Side-chain recognition between a nanobody and Cmr5

The target was the bacterial CRISPR type III-B protein Cmr5, in the following sequence: MRTLDQIRAEFAWKRISEHAATLLAEAQRQDEKKAEKQAAKEFEKYAKLAKGVPALVMSNGLLQTLAFLEAKGQKNPEHARLLEDIRSWLVGRDALVLPAQTHNFQQAMTALVGMDTLSYQRATEETQAILRWIRQLADTL

The starting binder was a 115-residue nanobody: QVQLVESGGGLVQAGGSLRLSCAASGFTYPILIEAWYRQAPGKEREWVAAIYRLRLKKKYADSVKGRFTISRDNAKNTVYLQMNSLKPEDTAVYYCYVQDVGQYWGQGTQVTVSA

In silico complex, binder last:
Amino acid sequence: MRTLDQIRAEFAWKRISEHAATLLAEAQRQDEKKAEKQAAKEFEKYAKLAKGVPALVMSNGLLQTLAFLEAKGQKNPEHARLLEDIRSWLVGRDALVLPAQTHNFQQAMTALVGMDTLSYQRATEETQAILRWIRQLADTL
Amino acid sequence: QVQLVESGGGLVQAGGSLRLSCAASGFTYPILIEAWYRQAPGKEREWVAAIYRLRLKKKYADSVKGRFTISRDNAKNTVYLQMNSLKPEDTAVYYCYVQDVGQYWGQGTQVTVSA
Repeated sequence: MRTLDQIRAEFAWKRISEHAATLLAEAQRQDEKKAEKQAAKEFEKYAKLAKGVPALVMSNGLLQTLAFLEAKGQKNPEHARLLEDIRSWLVGRDALVLPAQTHNFQQAMTALVGMDTLSYQRATEETQAILRWIRQLADTL
Repeated sequence: QVQLVESGGGLVQAGGSLRLSCAASGFTYPILIEAWYRQAPGKEREWVAAIYRLRLKKKYADSVKGRFTISRDNAKNTVYLQMNSLKPEDTAVYYCYVQDVGQYWGQGTQVTVSA
């Protein structure tokens, strides 16, 4: 039987590894000789973003932080990916924060806006918990 | 089906050289991390060297720095460990480790360094 924190670590590891592998595959299709340098540059944007978002949640709150990631994600793939990683965790059975049918930003915001104070506070704490793993594990690749 | 095929082990006198190879096939995603580990009789498996492709870095255990070189051939999807100035304490089963999204180990190849 595993603790929730062990499950968080496993989830973050899988999401980060899949993202890194996808970036390298995409870069290889464009220019195999420069693929590692290009993928490293793109992954660094994600890792740097993940280091700063916990503070943004603390200062601006969860709703504003998710809206910021969505807005920036229209032109910045690393912002869109981090938002997707957070939402995917919060929707999962292990976190039990968002309804299982929450497939996009609008549905996530609808659910969060409708929460009572205690549920919203839990959502914020769980987001910080998964972000702690995401930022630390991104540094291991 | 992921496959790792290790080769290049054997018996060598102290001061000699060997090159280990690990040919990888069947991966869906690009490999991100490649490493060599070793396990001497009666000891736990220990890390020897690694390539971190997205950090553009190679790292080595202190015990092998300057003597061992890890490298990869992108066309063959093969990772190598060049082992120079071998010592009896390098005697071990050497394991290839590769990571894409999953983690995979080779079967091991014996390296024996005689005095």

The site was mostly helical, and residues are numbered sequentially along each chain rather than by an antibody scheme. The nanobody's CDR1 loop lay against the target's Ala20, Ala21, Leu24 and Ala25. CDR2 reached the stretch from Glu36 to Phe43 and the chain's end at Leu141, while CDR3 met Trp13, Ser17 and Glu18. All structures and binding effects here were computed, and only experiment could confirm them. Each step modified the best design so far, called the incumbent.

The first step changed Leu54 to Phe, Asp100 to His and Val101 to His. Leu54 had rested against the target's Ala20, Leu24, Ala39 and Phe43, Asp100 had grazed Ser17, and Val101 had met Ser17 and Glu18. The variant was predicted to bind far less strongly than the incumbent. It could not be placed reliably on the target, so the cause stayed unresolved.

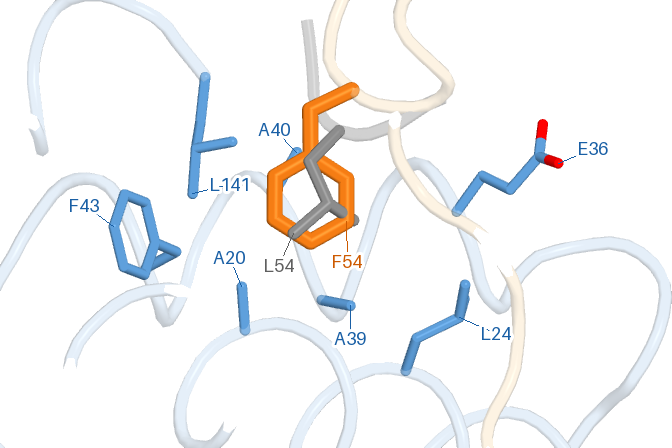
Leu54 to Phe near target Ala20, Leu24, Ala39 and Phe43, with the old side chain gray, the new one orange and target residues blue. Only one of the repeated predictions is pictured each time, with dashes for its possible hydrogen bonds; the text goes by what most predictions agree on, which may be fewer bonds.

The second step changed Arg55 to Lys and Gln103 to Trp. Arg55 had hydrogen-bonded to the backbone of the target's Asp139 and lain against Thr140 and Leu141, while Gln103 had skimmed Trp13. The pair improved predicted binding and was carried forward. Lys55 kept the hydrogen bond and the Leu141 contact. Trp103 settled against the target's Trp13, which also gained a hydrogen bond from the backbone of the binder's Val101. Aromatic packing may have helped, but neither substitution was tested separately.

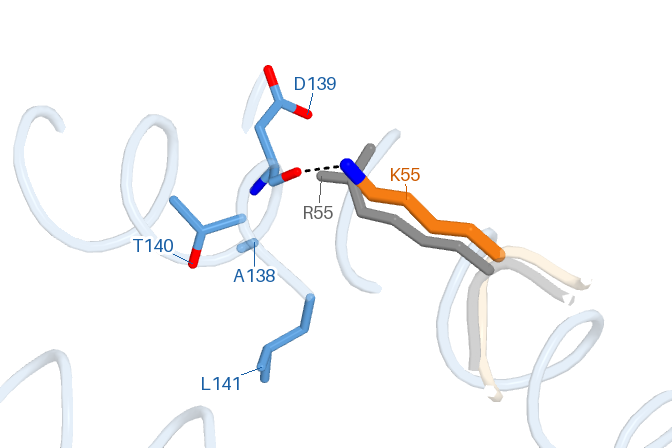
Arg55 to Lys beside target Asp139, Thr140 and Leu141.

Next came Tyr52 to Phe, at a residue only just reaching the target's Thr140. Taken alone, it was expected to bind about as tightly as the incumbent, which stayed. Phe52 made the same marginal contact, suggesting that the hydroxyl contributed little.

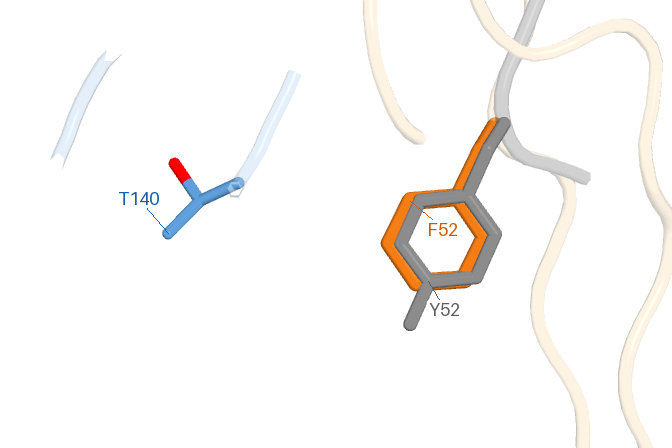
Tyr52 to Phe beside target Thr140.

The fourth step combined Tyr29 to Val, Arg53 to Asn and Asp100 to Tyr. Tyr29 had covered the target's Ala21, Arg53 had formed a salt bridge with Glu36, and Asp100 had brushed Trp13 and Ser17. Here the substitutions lowered predicted binding sharply, and no dependable model of the complex emerged. Removing the charge pair was one plausible cause among several.

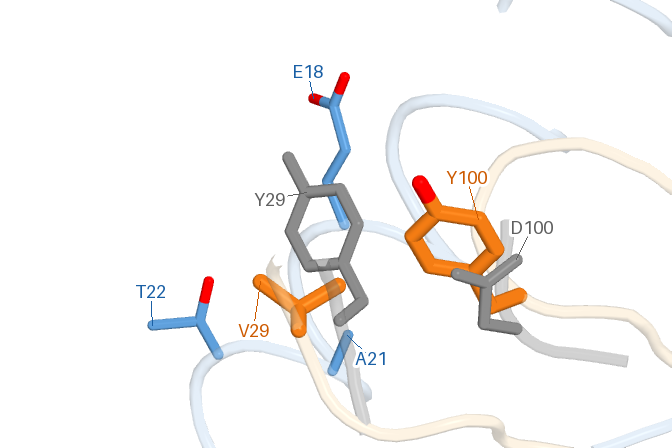
Tyr29 to Val and Asp100 to Tyr, with target Glu18, Ala21 and Thr22.

The fifth step changed Asp100 to Thr, again at the fringe of the target's Trp13 and Ser17. Under this substitution, predicted affinity went up, and the variant became the incumbent. Thr100 added only a faint contact with the target's Ala21, so contacts explained little. Shedding a negative charge in the neighborhood of the target's Glu18 may have mattered more.

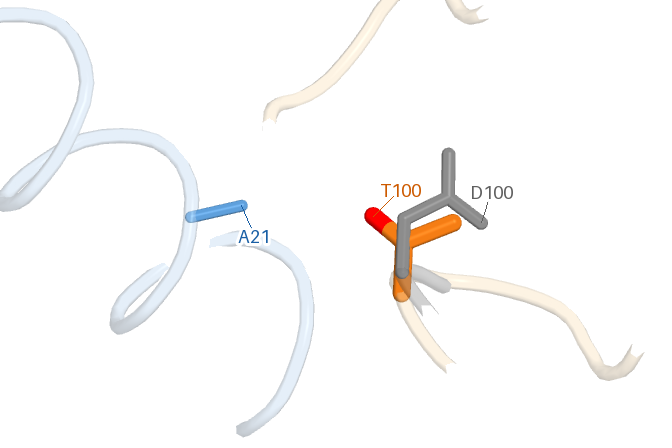
Asp100 to Thr beside target Ala21.

The sixth step changed Ile31 to Leu, where the side chain had scarcely reached the target's Leu24. The variant was computed to bind about as strongly as the incumbent and was not kept. Leu31 stayed equally peripheral, so the different branching probably made little difference.

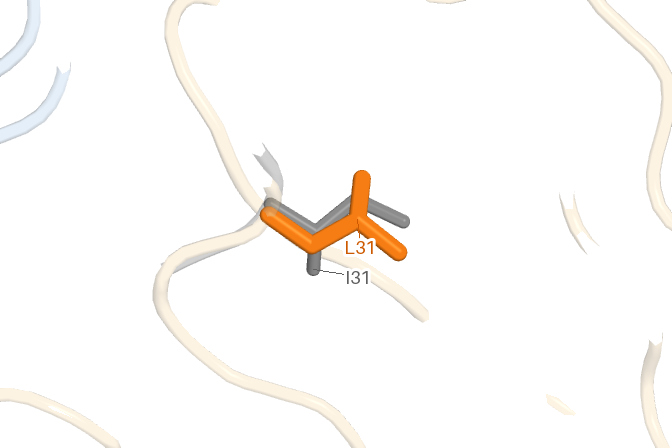
Ile31 to Leu, with no target residue close enough to be drawn.

The seventh step changed Tyr29 to Ser, Leu54 to Phe and Leu56 to Gly. On the target, Tyr29 had touched Ala21, Leu54 had touched Ala20, Ala39, Ala40 and Phe43, and Leu56 had touched Glu36, Lys37 and Ala40. The combination greatly weakened predicted binding. Phe54 reached further, adding the target's Leu24 and Leu141 and a backbone hydrogen bond to the latter. However, Ser29 and Gly56 made no lasting contact, and the binder's Val101 lost its hydrogen bond. Wider packing at one position apparently could not offset losses elsewhere.

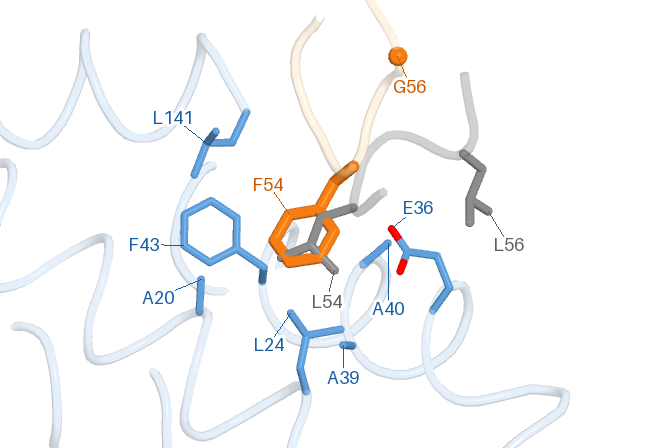
Leu54 to Phe and Leu56 to Gly, with target Ala20, Glu36, Ala40, Phe43 and Leu141.

The eighth step paired Pro30 to Ala with Arg53 to Leu. Pro30 had sat against the target's Ala21, Leu24 and Ala25, and Arg53 had been paired with Glu36. This variant was expected to bind far less tightly than the incumbent. Ala30 no longer reached Ala25, and Leu53 touched Glu36 but could not complement its charge. Either loss could have contributed.

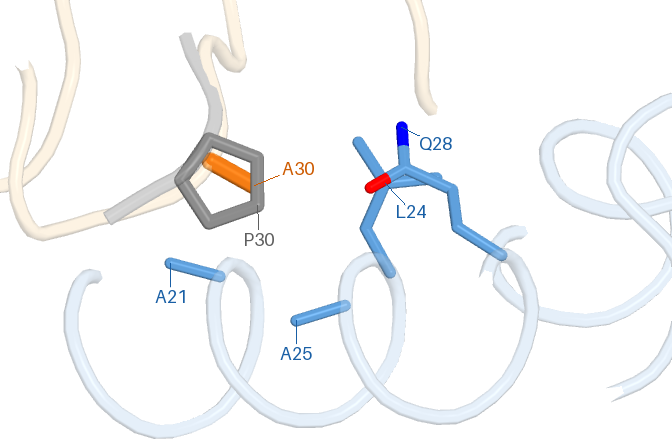
Pro30 to Ala near target Ala21, Leu24 and Ala25.

The ninth step changed Arg53 to Met, Gln99 to Phe and Val101 to Ile. Arg53 had engaged the target's Glu36, Gln99 had lain on Trp13, and Val101 had met Ser17 and Glu18 while hydrogen-bonding to Trp13. Here predicted binding fell steeply. Phe99 spread onto the target's Ser17 and Leu141, and Ile101 shifted to Glu18 and Ala21, but the hydrogen bond disappeared and Met53 hardly reached Glu36. The added hydrophobic surface seemed a poor exchange for the lost polar interactions.

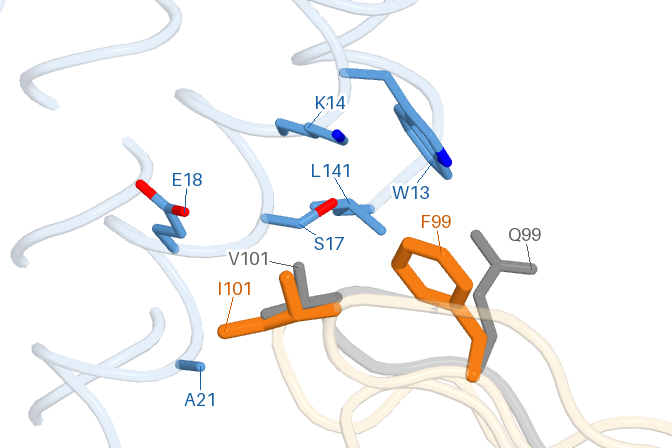
Val101 to Ile and Gln99 to Phe, with target Trp13, Ser17, Glu18, Ala21 and Leu141.

The tenth step changed Glu34 to Asp, Lys58 to Thr and Trp103 back to Gln. The first two had made no persistent target contact, whereas Trp103 had leaned on the target's Trp13. Under these substitutions, predicted affinity went up, and all three were carried forward. Asp34 and Thr58 remained out of contact, Gln103 only skimmed Trp13, and the Val101 hydrogen bond was lost. The binder's framework residue Asn74, however, gained a hydrogen bond to the target's Glu36. A small adjustment of the loops or pose may have been responsible, though no single substitution could be credited. Trp103 was evidently dispensable in this setting.

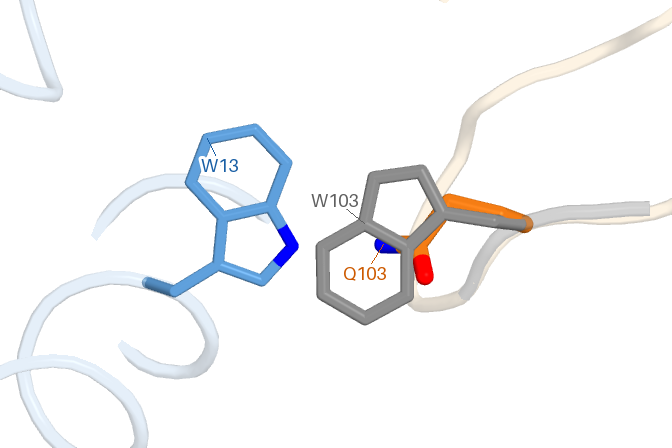
Trp103 to Gln beside target Trp13.

The eleventh step changed Pro30 to Asp, Leu54 to Gly and Val101 to Ala. Pro30 and Leu54 had occupied the target's nonpolar patches around Leu24 and Phe43 respectively, and Val101 had met Ser17 and Glu18. The variant was predicted to bind much less strongly than the incumbent, with no trustworthy binding geometry. Setting a charge against a nonpolar surface while trimming two hydrophobic side chains probably removed too much complementarity.

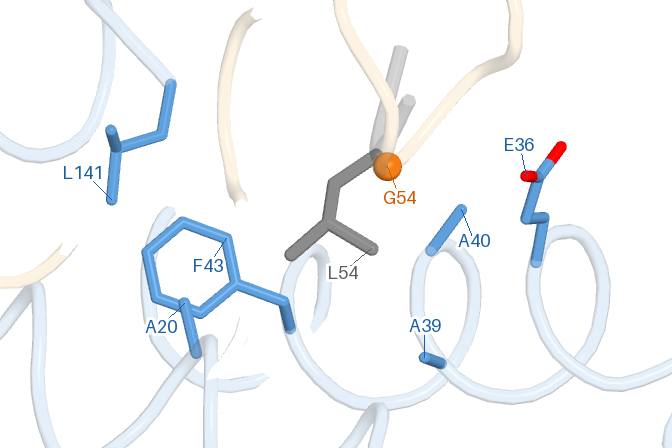
Leu54 to Gly, with the variant laid onto the earlier design's pose, near target Ala20, Ala39, Ala40 and Phe43.

The twelfth step changed only Arg53 to Thr, at the salt bridge with the target's Glu36. The substitution weakened predicted binding. Thr53 still touched Glu36, but the salt bridge was gone, and the binder's Val101 slipped away from the target's Ser17. This isolated change suggested that mere contact with the glutamate could not replace charge pairing.

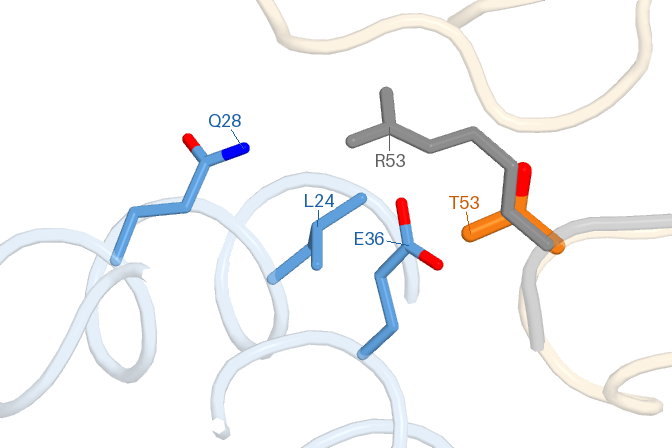
Arg53 to Thr near target Leu24, Gln28 and Glu36.

The thirteenth step joined Ile31 to Pro with Arg53 to Asn. Ile31 had grazed the target's Leu24, and Arg53 had paired with Glu36. The variant was expected to bind far less tightly than the incumbent. Both new residues only brushed Leu24. The binder's Pro30 also lost the target's Ala21, and its Leu56 lost Glu36 and Ala40. Besides the missing salt bridge, a second consecutive proline may have distorted CDR1.

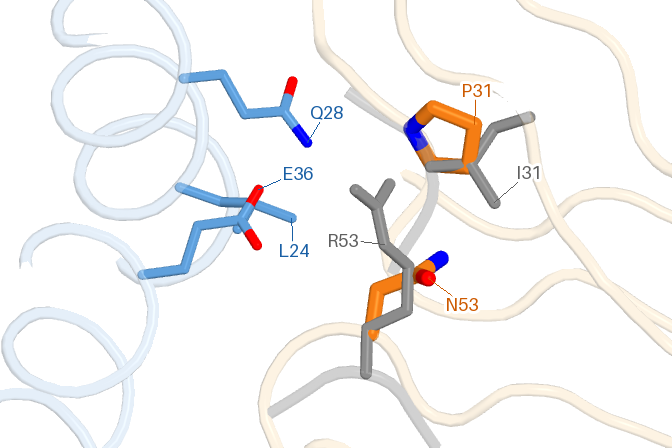
Arg53 to Asn and Ile31 to Pro, with target Leu24, Gln28 and Glu36.

The fourteenth step changed Arg53 to Lys and Leu54 to Ser, at residues that had engaged the target's Glu36 and the patch around Phe43 respectively. Here the pair lowered predicted binding severely, leaving the complex poorly defined. Lysine preserved the charge, so suspicion fell on the small, polar serine facing a nonpolar patch. Whether lysine alone could replace arginine remained untested.

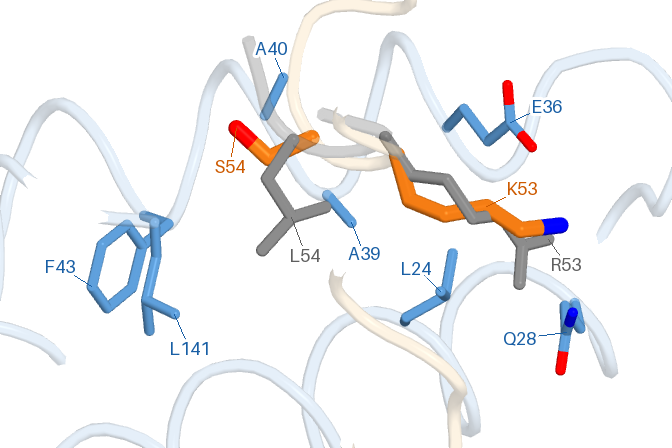
Leu54 to Ser and Arg53 to Lys, with the variant laid onto the earlier design's pose, near target Glu36, Ala39, Ala40 and Phe43.

The fifteenth step changed Pro30 to Thr, against the target's Ala21, Leu24 and Ala25. Under this substitution, predicted affinity went down. Thr30 lost Ala25 and the binder's Leu54 lost the target's Ala40, although its Tyr29 gained a hydrogen bond to the target's Glu18. Proline's compact, rigid ring probably both fitted the helix surface and held the loop in shape.

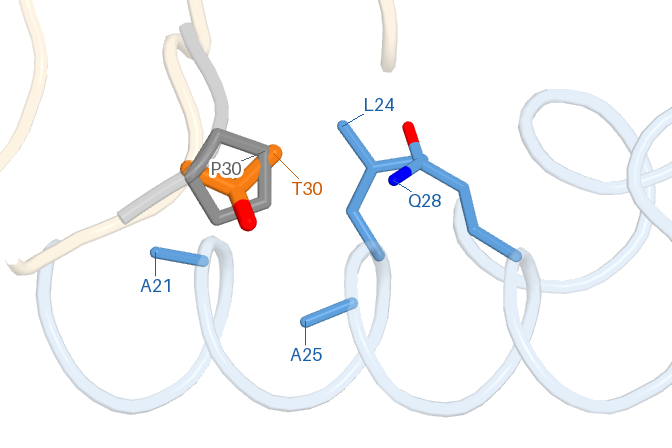
Pro30 to Thr near target Ala21, Leu24 and Ala25.

The sixteenth step changed Pro30 to Leu and Leu56 to Ser. Pro30 had spanned the target's Ala21, Leu24 and Ala25, and Leu56 had lain along Glu36, Lys37 and Ala40. The variant was computed to bind far less strongly than the incumbent. Leu30 missed Ala21, and Ser56 held no stable contact. Like glycine earlier, serine seemed too short at position 56, though it shared the blame with the lost proline.

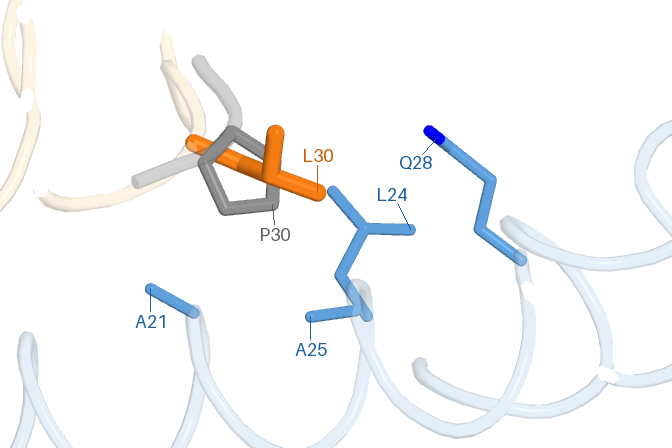
Pro30 to Leu near target Ala21, Leu24 and Ala25.

The seventeenth step changed Leu32 to Tyr, Leu54 to Phe and Thr100 to Ser. Leu32 had touched the target's Ala20, Ala21 and Leu141, Leu54 had touched Ala20, Ala39, Ala40 and Phe43, and Thr100 had skimmed Ser17 and Ala21. The combination greatly weakened predicted binding and yielded no reliable pose. Two aromatic rings may have crowded the surface around Ala20, which both leucines had shared.

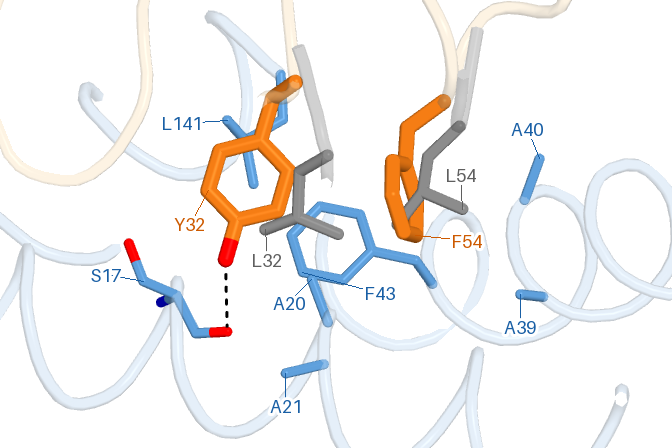
Leu54 to Phe and Leu32 to Tyr, with target Ala20, Ala21, Phe43 and Leu141.

The eighteenth step changed Gln103 to Met, at the edge of the target's Trp13. Taken alone, it was expected to bind about as tightly as the incumbent, which stayed. Met103 pressed against Trp13, but the binder's Gln99 lost that contact and its Val101 lost the target's Ser17. Gains and losses apparently canceled.

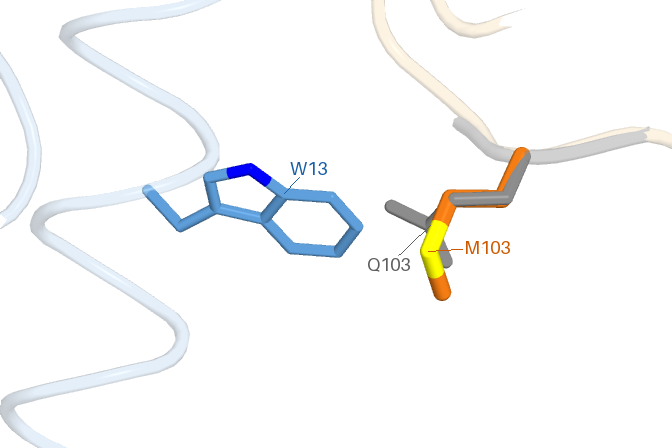
Gln103 to Met beside target Trp13.

The best design was therefore that of the tenth step, carrying Glu34 to Asp, Arg55 to Lys, Lys58 to Thr and Asp100 to Thr. It was predicted to bind far better than the starting nanobody, through a confidently modelled interface. Its sequence was: QVQLVESGGGLVQAGGSLRLSCAASGFTYPILIDAWYRQAPGKEREWVAAIYRLKLKTKYADSVKGRFTISRDNAKNTVYLQMNSLKPEDTAVYYCYVQTVGQYWGQGTQVTVSA

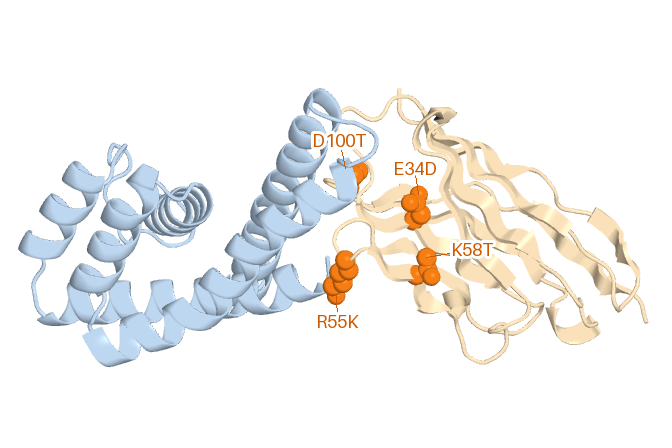
The whole final complex, with the target pale blue, the binder pale orange and side chains that differ from the start as orange spheres.

The predictions favored a binder that covered the target's alanine-rich helices with compact nonpolar side chains. Pro30 lay on the target's Ala21, Leu24 and Ala25, Leu32 on Ala20, Ala21 and Leu141, Leu54 on Ala20, Ala39, Ala40 and Phe43, and Leu56 along Glu36, Lys37 and Ala40. The binder's Tyr29, Ile33, Gln99 and Val101 completed the surface. Among polar contacts, the predictions favored a long, positive side chain, Arg53, opposite the target's Glu36, which also accepted a hydrogen bond from the binder's Asn74. Lys55 kept a hydrogen bond to the backbone of the target's Asp139, and neutral threonine was preferred to aspartate at binder position 100.

The clearest changes to avoid were removing the charge of Arg53 and replacing Pro30, each supported by a single substitution. Shrinking Leu54 or Leu56 and putting aromatic rings at positions 32 or 54 also accompanied large predicted losses, though only in combinations. Conservative changes at positions 31 and 52, and methionine at 103, made little difference. Overall, the predictions favored preserving the nonpolar core and its salt bridge while adjusting the residues around them.